The target is an Lrp/AsnC ligand binding domain-containing protein from a Chloroflexota bacterium.

Target sequence: MATKAYVLLTTEPAKTKAIIAKMTKVPGVREANEVLGPYDVVLELEIERLEEMTDILRKSIRPVDGVLSTLTCVTMKPV

Starting antibody Fv, with VH and VL each numbered sequentially: VH: QVQLQQSGTELKKPGASVKISCKATGYSYALYVFEWIKQRPGHGLEWIGEINPINGKVNYNENFKGKATFTANTSSNTVYMQLSSLTSEDSAVYYCARLTSDYSIDYWGQGTLVTVSA VL: DIVMTQSQKFMSTSVGDRVSVTCKASQNIDNYLAWYQEKPGQSPKTLIYSRKERASGVPDRFTGSASGTDFTLTITNVQSEDLAEYFCQQHYEDYSTFGGGTKLEIK

Predicted complex (target, then binder):
Amino acid sequence: MATKAYVLLTTEPAKTKAIIAKMTKVPGVREANEVLGPYDVVLELEIERLEEMTDILRKSIRPVDGVLSTLTCVTMKPV
Amino acid sequence: QVQLQQSGTELKKPGASVKISCKATGYSYALYVFEWIKQRPGHGLEWIGEINPINGKVNYNENFKGKATFTANTSSNTVYMQLSSLTSEDSAVYYCARLTSDYSIDYWGQGTLVTVSA
Amino acid sequence: DIVMTQSQKFMSTSVGDRVSVTCKASQNIDNYLAWYQEKPGQSPKTLIYSRKERASGVPDRFTGSASGTDFTLTITNVQSEDLAEYFCQQHYEDYSTFGGGTKLEIK
């Protein structure tokens, strides 16, 4: 059963484009968009199990140069 | 456990095309990027490019633009590479491989031998 | 394009020795460097990822290290089964490249 999640990133301004390019290779990422507002990038993910989120955050997202913070929102129901 | 099962050996004439399949089985339902790699004797490994089936994004090595085309069927967990306008330079073993969350390959297919001869 | 150079195409060693396979990147690639082993008649296998992290099941006699854009795969206590070709690969940008490979012969 797939679950939709969103990960909101704050990034170093000069690195946002490079970060988005990396994010499109992350397992389960459907979209990576630069946005206007308190966050710089919004990721839309499809995950099979919730425990996969920890691995994705630790290995694929947070280590990327220029990612300053992450906020994860997991939907309560697949849409 | 994950397996990448590639289609079998291909014998082709110059000017033809070939389509190689790579089916992923025995894994969790997380969607991953798949890479295609060329190996000729004496030439090592050459990255052809990659496809992300979930978002449709492809990246090609410039040397293979116009030569290789990637497609995917996510419902069957299968990715494809088509090689067009075959020449003897295209004779090689072709691997598919899965890129994991740490940006390295964790599983390789068994390879598909393509032989192009008149 | 990022060029990965393995300057030694062939190396010869003996069981029990220590050997180092080198790889140089043409620019900074951060930690996006992996090492692969290809034994005769087999598909390649991942040894090292993220410059120094050992893949599952890889003996601790294989180690990865780096200094700037110079990367090293070190094999201590070389065994006869280490007869293989060794490749580095970078995934820093959208495009990836492999080094040219280093064939290790065991006497």
């Amino acid at each position: 059963m797939a679950t939709k999640a969103y990960v909101l990133l704050t990034t170093e301004p000069a690195k946002t484009k490079a970060i988005i390019a990396k994010m499109t290779k992350v397992p389960g990422v459907r979209e990576a968009n630069e946005v206007l507002g308190p966050y710089d990038v919004v990721l839309e993910l499809e995950i099979e199990r919730l425990e996969e989120m920890t691995d994705i955050l630790r290995k694929s997202i947070r280590p990327v140069d220029g990612v300053l913070s992450t906020l994860t929102c997991v939907t309560m129901k697949p849409v | 456990q994950v397996q990448l099962q590639q289609s079998g050996t291909e014998l082709k004439k110059p000017g033809a095309s070939v389509k190689i399949s790579c089916k992923a089985t025995g894994y969790s339902y997380a969607l991953y990027v798949f890479e295609w790699i060329k190996q000729r004797p004496g030439h090592g490994l050459e990255w052809i490019g990659e496809i992300n089936p979930i978002n449709g994004k492809v990246n090609y090595n410039e040397n293979f633009k116009g030569k290789a085309t990637f497609t995917a069927n996510t419902s069957s967990n299968t990715v494809y590479m088509q090689l067009s306008s075959l020449t003897s330079e295209d004779s090689a073993v072709y691997y598919c491989a899965r890129l994991t969350s740490d940006y390295s390959i964790d599983y390789w297919g068994q390879g598909t031998l393509v032989t192009v001869s008149a | 394009d990022i060029v990965m150079t393995q300057s030694q195409k062939f190396m010869s060693t003996s069981v029990g020795d220590r050997v180092s396979v080198t790889c140089k990147a043409s620019q900074n690639i951060d930690n996006y460097l992996a090492w692969y082993q290809e034994k005769p008649g087999q598909s390649p296998k991942t040894l090292i990822y993220s410059r120094k992290e050992r893949a599952s099941g890889v003996p601790d006699r294989f180690t990865g290290s780096a200094s700037g854009t110079d990367f090293t795969l070190t094999i201590t206590n070389v065994q006869s089964e280490d007869l293989a070709e060794y490749f580095c690969q970078q995934h820093y940008e959208d495009y990836s490249t492999f080094g040219g490979g280093t064939k290790l012969e065991i006497k």

All structures and binding effects here are computed rather than measured, and may be mistaken.

How does the starting antibody fare with VH p.Asn52Arg + p.Ile54Tyr?

Prediction: The candidate is far inferior by the score. In the parent sequence, VH Asn52 in CDR-H2 hydrogen-bonds to the backbone of target Thr24, while VH Ile54 rests against target Gly28, Arg30 and Glu46. Two larger side chains may crowd this loop, but the candidate cannot be placed reliably and neither change can be singled out. Both are dropped.

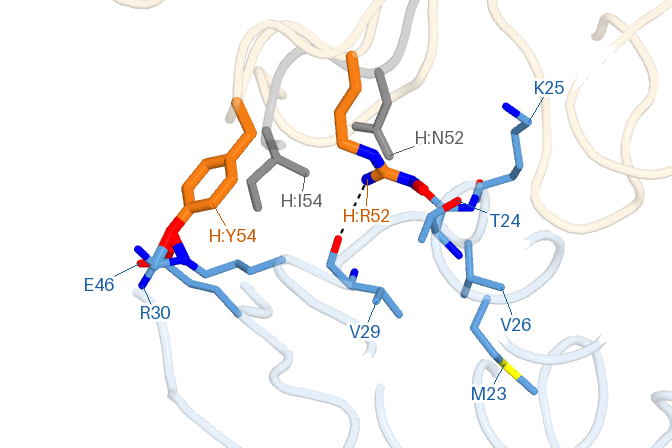
VH p.Asn52Arg + p.Ile54Tyr, with old side chains gray, new ones orange and target residues, including Thr24, Arg30 and Glu46, blue. These views use one predicted model apiece and draw its polar contacts as dashes; the text goes by what most predictions agree on, which may be fewer bonds.

What comes of VH p.Ser28Thr + p.Ile54Tyr + p.Tyr103Phe?

Prediction: By the score it is inferior, and the parent sequence stays. VH Thr28 and Tyr54 gain hydrogen bonds to target Glu48 and Glu46, respectively. However, VH Phe103, lacking a hydroxyl, loses the bond to the backbone of target Ser60, and VH Leu31 loses its backbone bond to target Gly28. The losses may outweigh the gains.

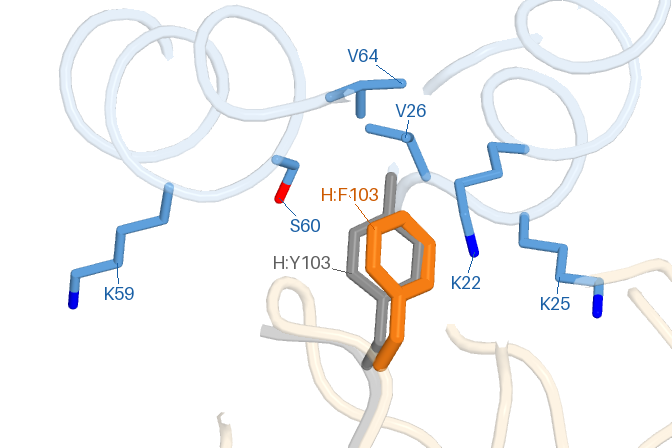
VH p.Tyr103Phe beside target Lys22, Lys25, Val26 and Ser60.

What happens with VH p.Ala30Pro + p.Asp102Ala?

Prediction: This pair is superior by the score and joins the parent sequence. Neither position holds a steady contact before or after, but VH Tyr29 now reaches target Ala2 and hydrogen-bonds to target Glu46, and VH Leu31 settles against target Pro27. Proline may stiffen CDR-H1 in a useful shape, or losing a charge may help CDR-H3; their effects cannot be separated.

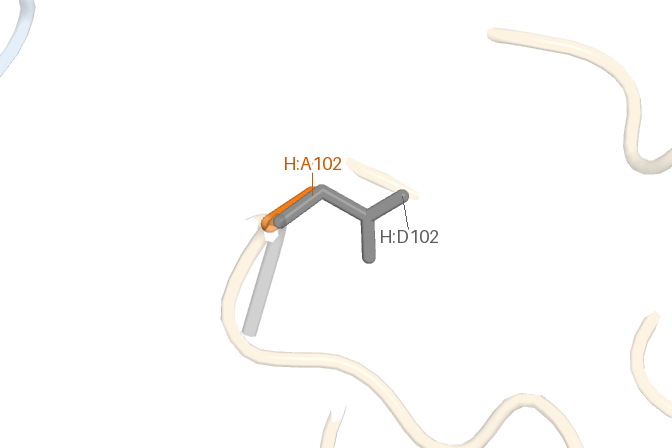
VH p.Asp102Ala, with no target residue near enough to draw.

Does the branching of a side chain matter in VH p.Leu31Ile?

Prediction: The score is about level, so leucine stays. In CDR-H1, both residues lie against target Pro27 and share a backbone hydrogen bond with target Gly28. Isoleucine adds packing on that glycine, while VH Tyr103 loses touch with target Lys25. Either hydrophobic shape seems acceptable.

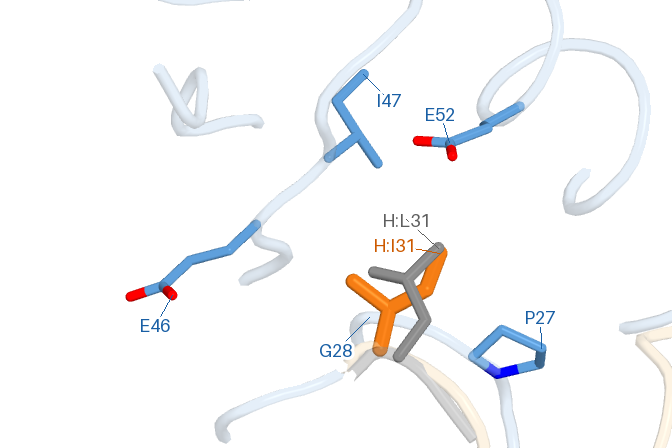
VH p.Leu31Ile near target Pro27 and Gly28.

What does VH p.Asn52Val do?

Prediction: It proves inferior by the score and is discarded. Valine has no amide to bond with the backbone of target Thr24 and only grazes that residue. Target Lys25 also loses contacts with VH Leu99, VH Tyr103 and VL Asp94. Although VH Asn55 picks up a bond to target Thr24, VH Asn52 appears to help seat this whole stretch.

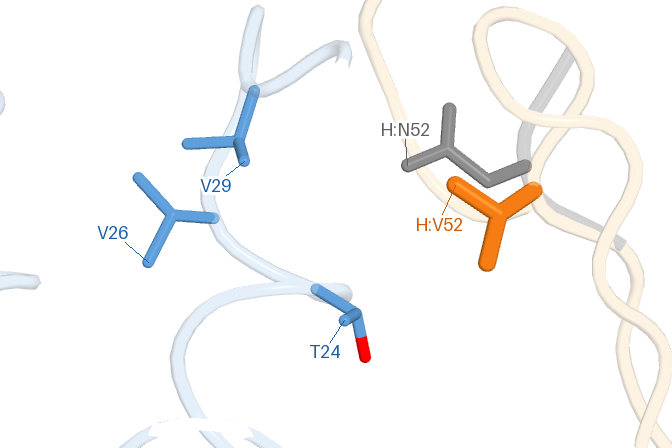
VH p.Asn52Val with target Thr24, Val26 and Val29.

How does VH p.Ile54Tyr perform alone?

Prediction: The score rates it inferior, and isoleucine remains. The tyrosine ring keeps contact with target Gly28 and Arg30, adds target Val29, and replaces packing on target Glu46 with a hydrogen bond. These contacts look reasonable and do not explain the decline.

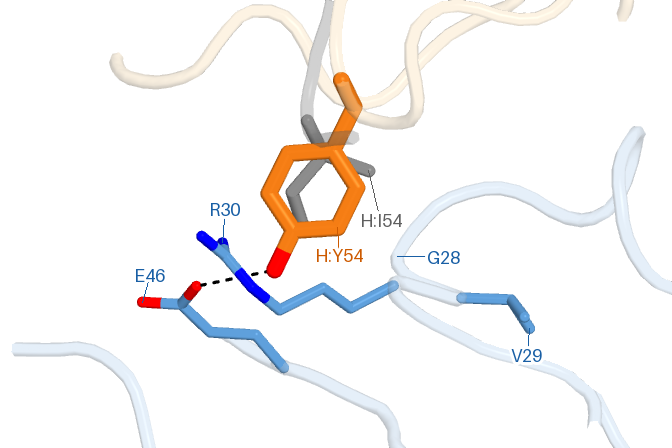
VH p.Ile54Tyr against target Gly28, Val29, Arg30 and Glu46.

Where does VH p.Tyr29Ala + p.Val33Tyr + p.Tyr103Glu lead?

Prediction: The result is far inferior by the score and is not kept. In the parent sequence, VH Tyr29 meets target Ala2, Glu46 and Glu48, VH Val33 touches target Lys25, and VH Tyr103 spans target Lys22, Lys25, Ser60 and Val64. No trustworthy arrangement emerges for the candidate. Removing two rings may cost packing, and adding one beside target Lys25 may crowd it.

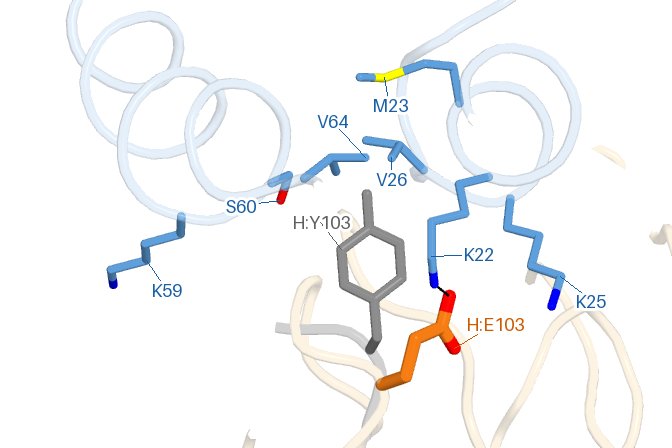
VH p.Tyr103Glu among target Lys22, Lys25, Ser60 and Val64.

What if a ring replaces an acid, as in VH p.Glu50Phe?

Prediction: By the score, phenylalanine is greatly inferior, so glutamate stays. VH Glu50 in CDR-H2 lies against target Lys25 and forms a salt bridge with it. Phenylalanine cannot balance that positive charge, and the candidate has no dependable docking position. This suggests that the charge pair anchors the interface, though the ring's bulk could also matter.

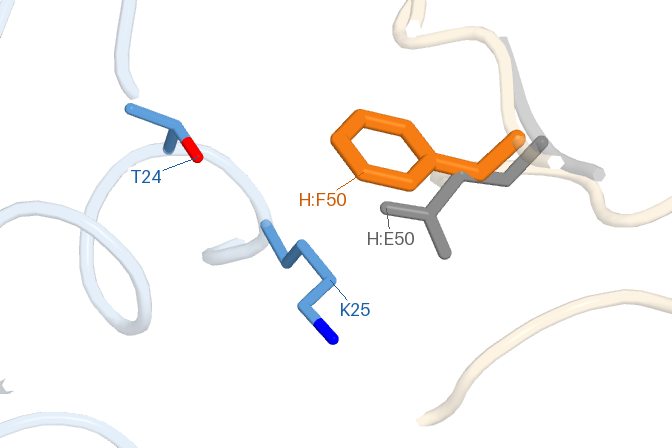
VH p.Glu50Phe next to target Thr24 and Lys25.

How does CDR-L1 respond to VL p.Tyr32Arg?

Prediction: This change is far inferior by the score and is left behind. VL Tyr32 offers a flat surface to target Lys22. Arginine would bring a positive charge close to that lysine, so repulsion is a plausible cause, but the modelled complex is too uncertain to show new contacts.

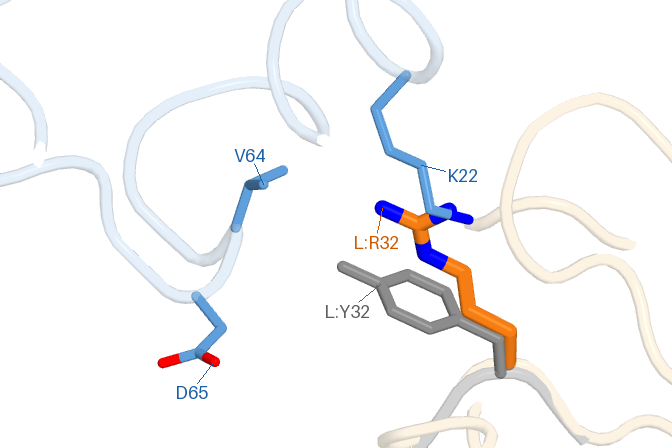
VL p.Tyr32Arg laid onto the parent sequence's pose, near target Lys22, Val64 and Asp65.

What is the effect of VH p.Leu31Lys + p.Ile54Tyr + p.Ser101Ala?

Prediction: Together they are superior by the score, and all three enter the parent sequence. VH Lys31 retains leucine's contacts with target Pro27 and Gly28 and adds a salt bridge to target Glu52. VH Tyr54 hydrogen-bonds to target Arg30 and Glu46, where isoleucine only packed. VH Ala101 in CDR-H3 gives up serine's bond to target Asp55 but still meets target Pro27 and Ser60. Since the tyrosine was inferior alone, the gain seems to need one or both companions, perhaps through the salt bridge.

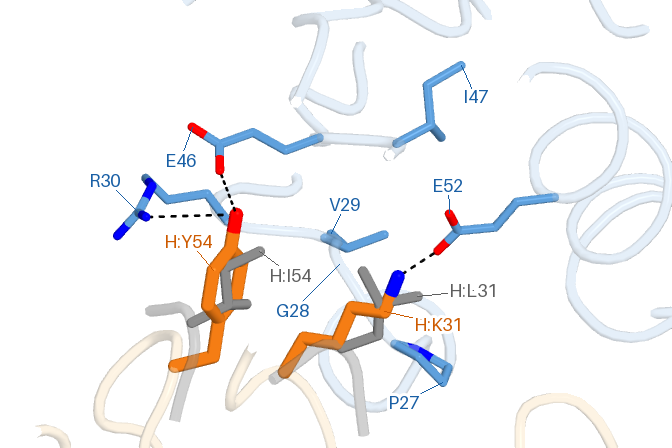
VH p.Leu31Lys + p.Ile54Tyr with target Pro27, Gly28, Arg30, Glu46 and Glu52.

What follows from reversing a charge with VH p.Lys31Glu?

Prediction: The reversal is far inferior by the score, and lysine is retained. VH Lys31 pairs with target Glu52, whereas glutamate would set one acid against another. The candidate's placement is unreliable, so repulsion is an inference, but it fits the tolerance for neutral leucine and isoleucine here.

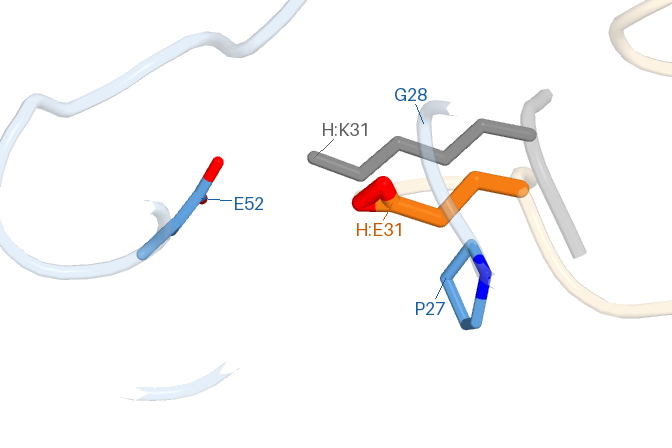
VH p.Lys31Glu near target Pro27, Gly28 and Glu52.

How do three acids, VH p.Tyr32Asp + p.Asn52Glu + p.Tyr103Glu, suit this surface?

Prediction: The score finds them far inferior, and none is carried forward. They remove the VH Tyr32 ring from target Pro27, the VH Asn52 amide from target Thr24, and the VH Tyr103 ring from target Lys22, Ser60 and Val64. No convincing complex results. Despite nearby target lysines, extra negative charge apparently cannot replace fitted rings and hydrogen-bond donors.

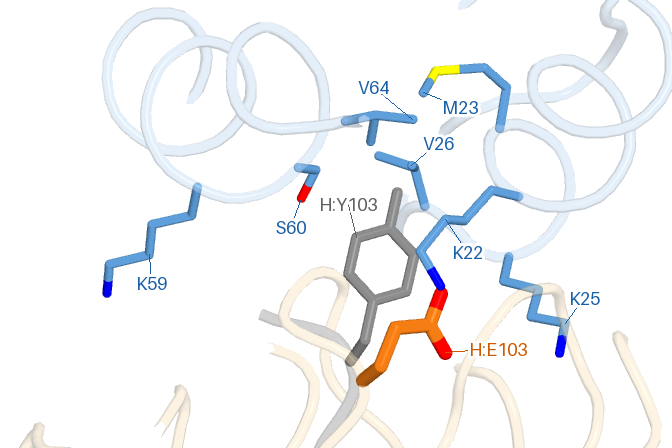
VH p.Tyr103Glu overlaid on the parent sequence's pose, beside target Lys22, Ser60 and Val64.

What does VH p.Ser28Thr do by itself?

Prediction: Candidate and parent sequence are roughly equal by the score, so serine stays. Neither side chain at this CDR-H1 position makes lasting contact with the target, which probably leaves the extra methyl group little to do.

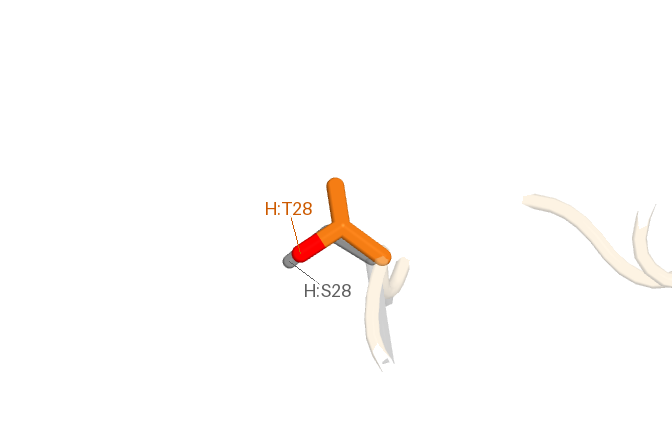
VH p.Ser28Thr, with no target residue within drawing range.

What happens when VL p.Tyr32Phe removes a hydroxyl?

Prediction: Phenylalanine is superior by the score and becomes part of the parent sequence. The ring still lies against target Lys22 and now also touches target Pro63 and Val64. A wholly nonpolar ring probably fits these hydrophobic neighbours better, a reading consistent with arginine's poor showing here.

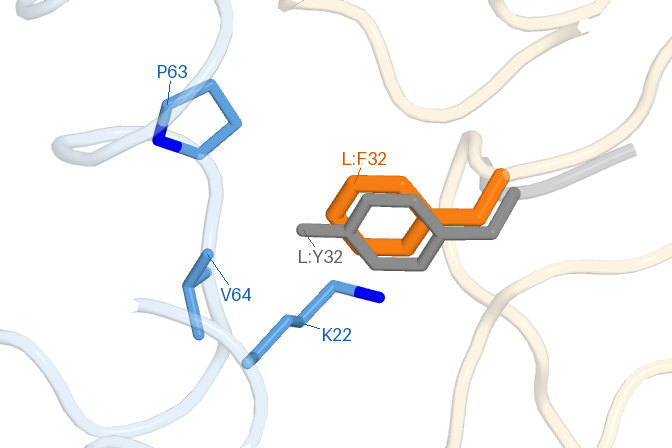
VL p.Tyr32Phe against target Lys22, Pro63 and Val64.

How does VL p.Arg51Ala in CDR-L2 compare?

Prediction: The score is essentially unchanged, and arginine is kept. Neither residue steadily engages the target, so losing this long, charged side chain seems to matter little to predicted binding.

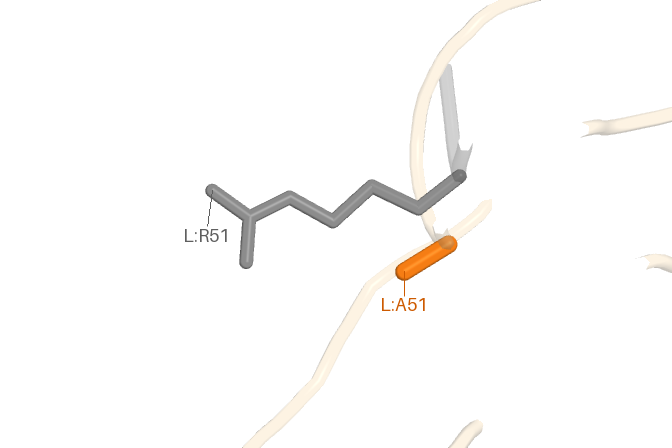
VL p.Arg51Ala, with no target residue close enough to appear.

What about VL p.Asp94Val in CDR-L3?

Prediction: By the score this candidate is superior, and it becomes the parent sequence. Valine preserves the backbone hydrogen bond to target Lys25 and adds packing against target Ala21 and Lys25, although VL Glu93 loses its own backbone bond to that lysine. Aspartate made no salt bridge here, so a small hydrophobic group may make better use of the alanine and the lysine's carbon chain.

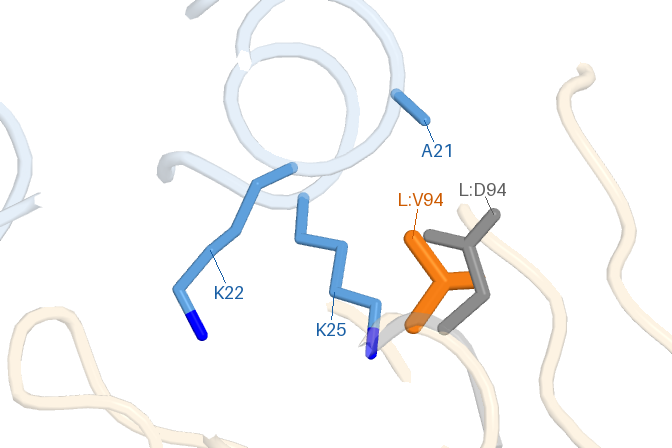
VL p.Asp94Val beside target Ala21, Lys22 and Lys25.

How does VH p.Ser28Thr + p.Asn52Arg + p.Tyr103Phe turn out?

Prediction: It is far inferior by the score and is set aside. VH Thr28 only brushes target Glu48, and VH Arg52 maintains the bond to the backbone of target Thr24. VH Phe103 loses the hydrogen bond to target Ser60 and trades target Val64 for Val26. Elsewhere, VH Tyr54 loses its bonds to target Arg30 and Glu46, and VH Tyr29 leaves target Glu48. Threonine was neutral alone, so suspicion falls on the other two changes.

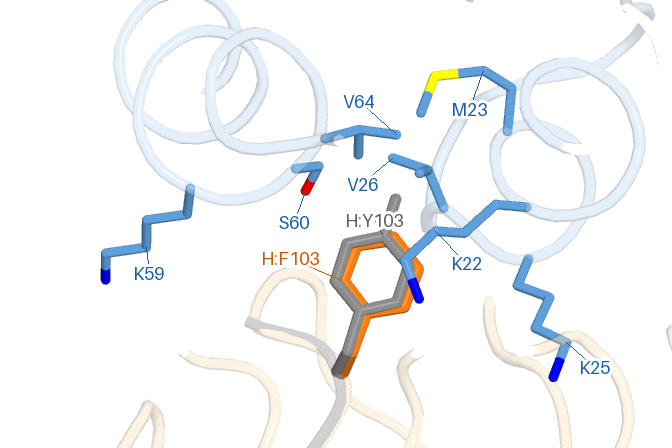
VH p.Tyr103Phe with target Lys22, Val26, Ser60 and Val64.

What does exchanging basic residues with VH p.Lys31Arg bring?

Prediction: The two are comparable by the score, and lysine stays. Arginine keeps the salt bridge to target Glu52, replacing packing on target Pro27 and Gly28 with hydrogen bonds to the backbone of target Gly28 and Glu46. The shared positive charge may matter more than the shape that carries it.

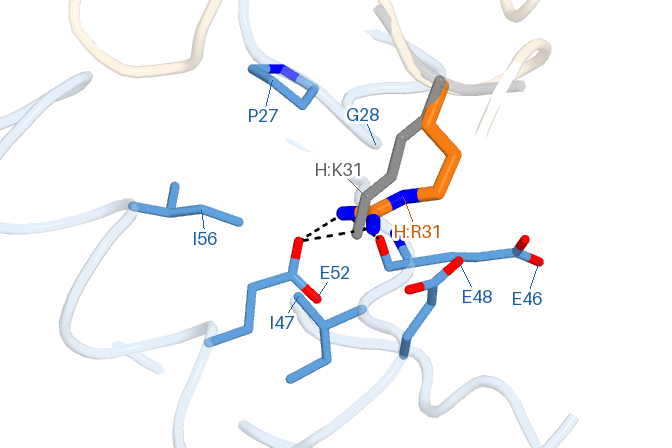
VH p.Lys31Arg near target Gly28, Glu46 and Glu52.

The best design overall, far superior to the start by the score, is: VH: QVQLQQSGTELKKPGASVKISCKATGYSYPKYVFEWIKQRPGHGLEWIGEINPYNGKVNYNENFKGKATFTANTSSNTVYMQLSSLTSEDSAVYYCARLTAAYSIDYWGQGTLVTVSA VL: DIVMTQSQKFMSTSVGDRVSVTCKASQNIDNFLAWYQEKPGQSPKTLIYSRKERASGVPDRFTGSASGTDFTLTITNVQSEDLAEYFCQQHYEVYSTFGGGTKLEIK

It carries VH p.Ala30Pro + p.Leu31Lys + p.Ile54Tyr + p.Ser101Ala + p.Asp102Ala and VL p.Tyr32Phe + p.Asp94Val, and its interface is predicted with confidence.

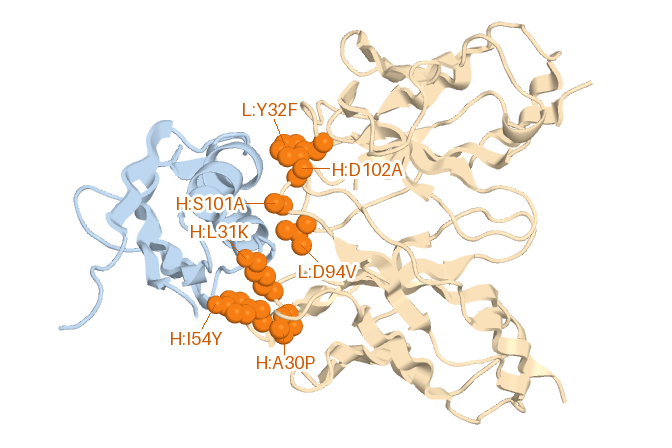
The whole final complex, with the target pale blue, the binder pale orange and side chains that differ from the start as orange spheres.

What, then, does this target want from a binder? The predictions favor precisely placed charges: an acid at VH 50 for target Lys25, and lysine or arginine at VH 31 for target Glu52. They also favor nonpolar packing around the target's lysines, with phenylalanine at VL 32 against target Lys22, Pro63 and Val64, and valine at VL 94 against target Ala21 and Lys25.

For the target's backbone, they favor asparagine at VH 52, bonding to target Thr24, and probably tyrosine at VH 103, bonding to target Ser60, though that tyrosine is never changed alone. VH Pro30, Tyr54, Ala101 and Ala102 are supported only in combinations. The predictions discourage an acid at VH 31, arginine at VL 32, phenylalanine at VH 50, valine at VH 52, and combinations that exchange contacting rings for acids.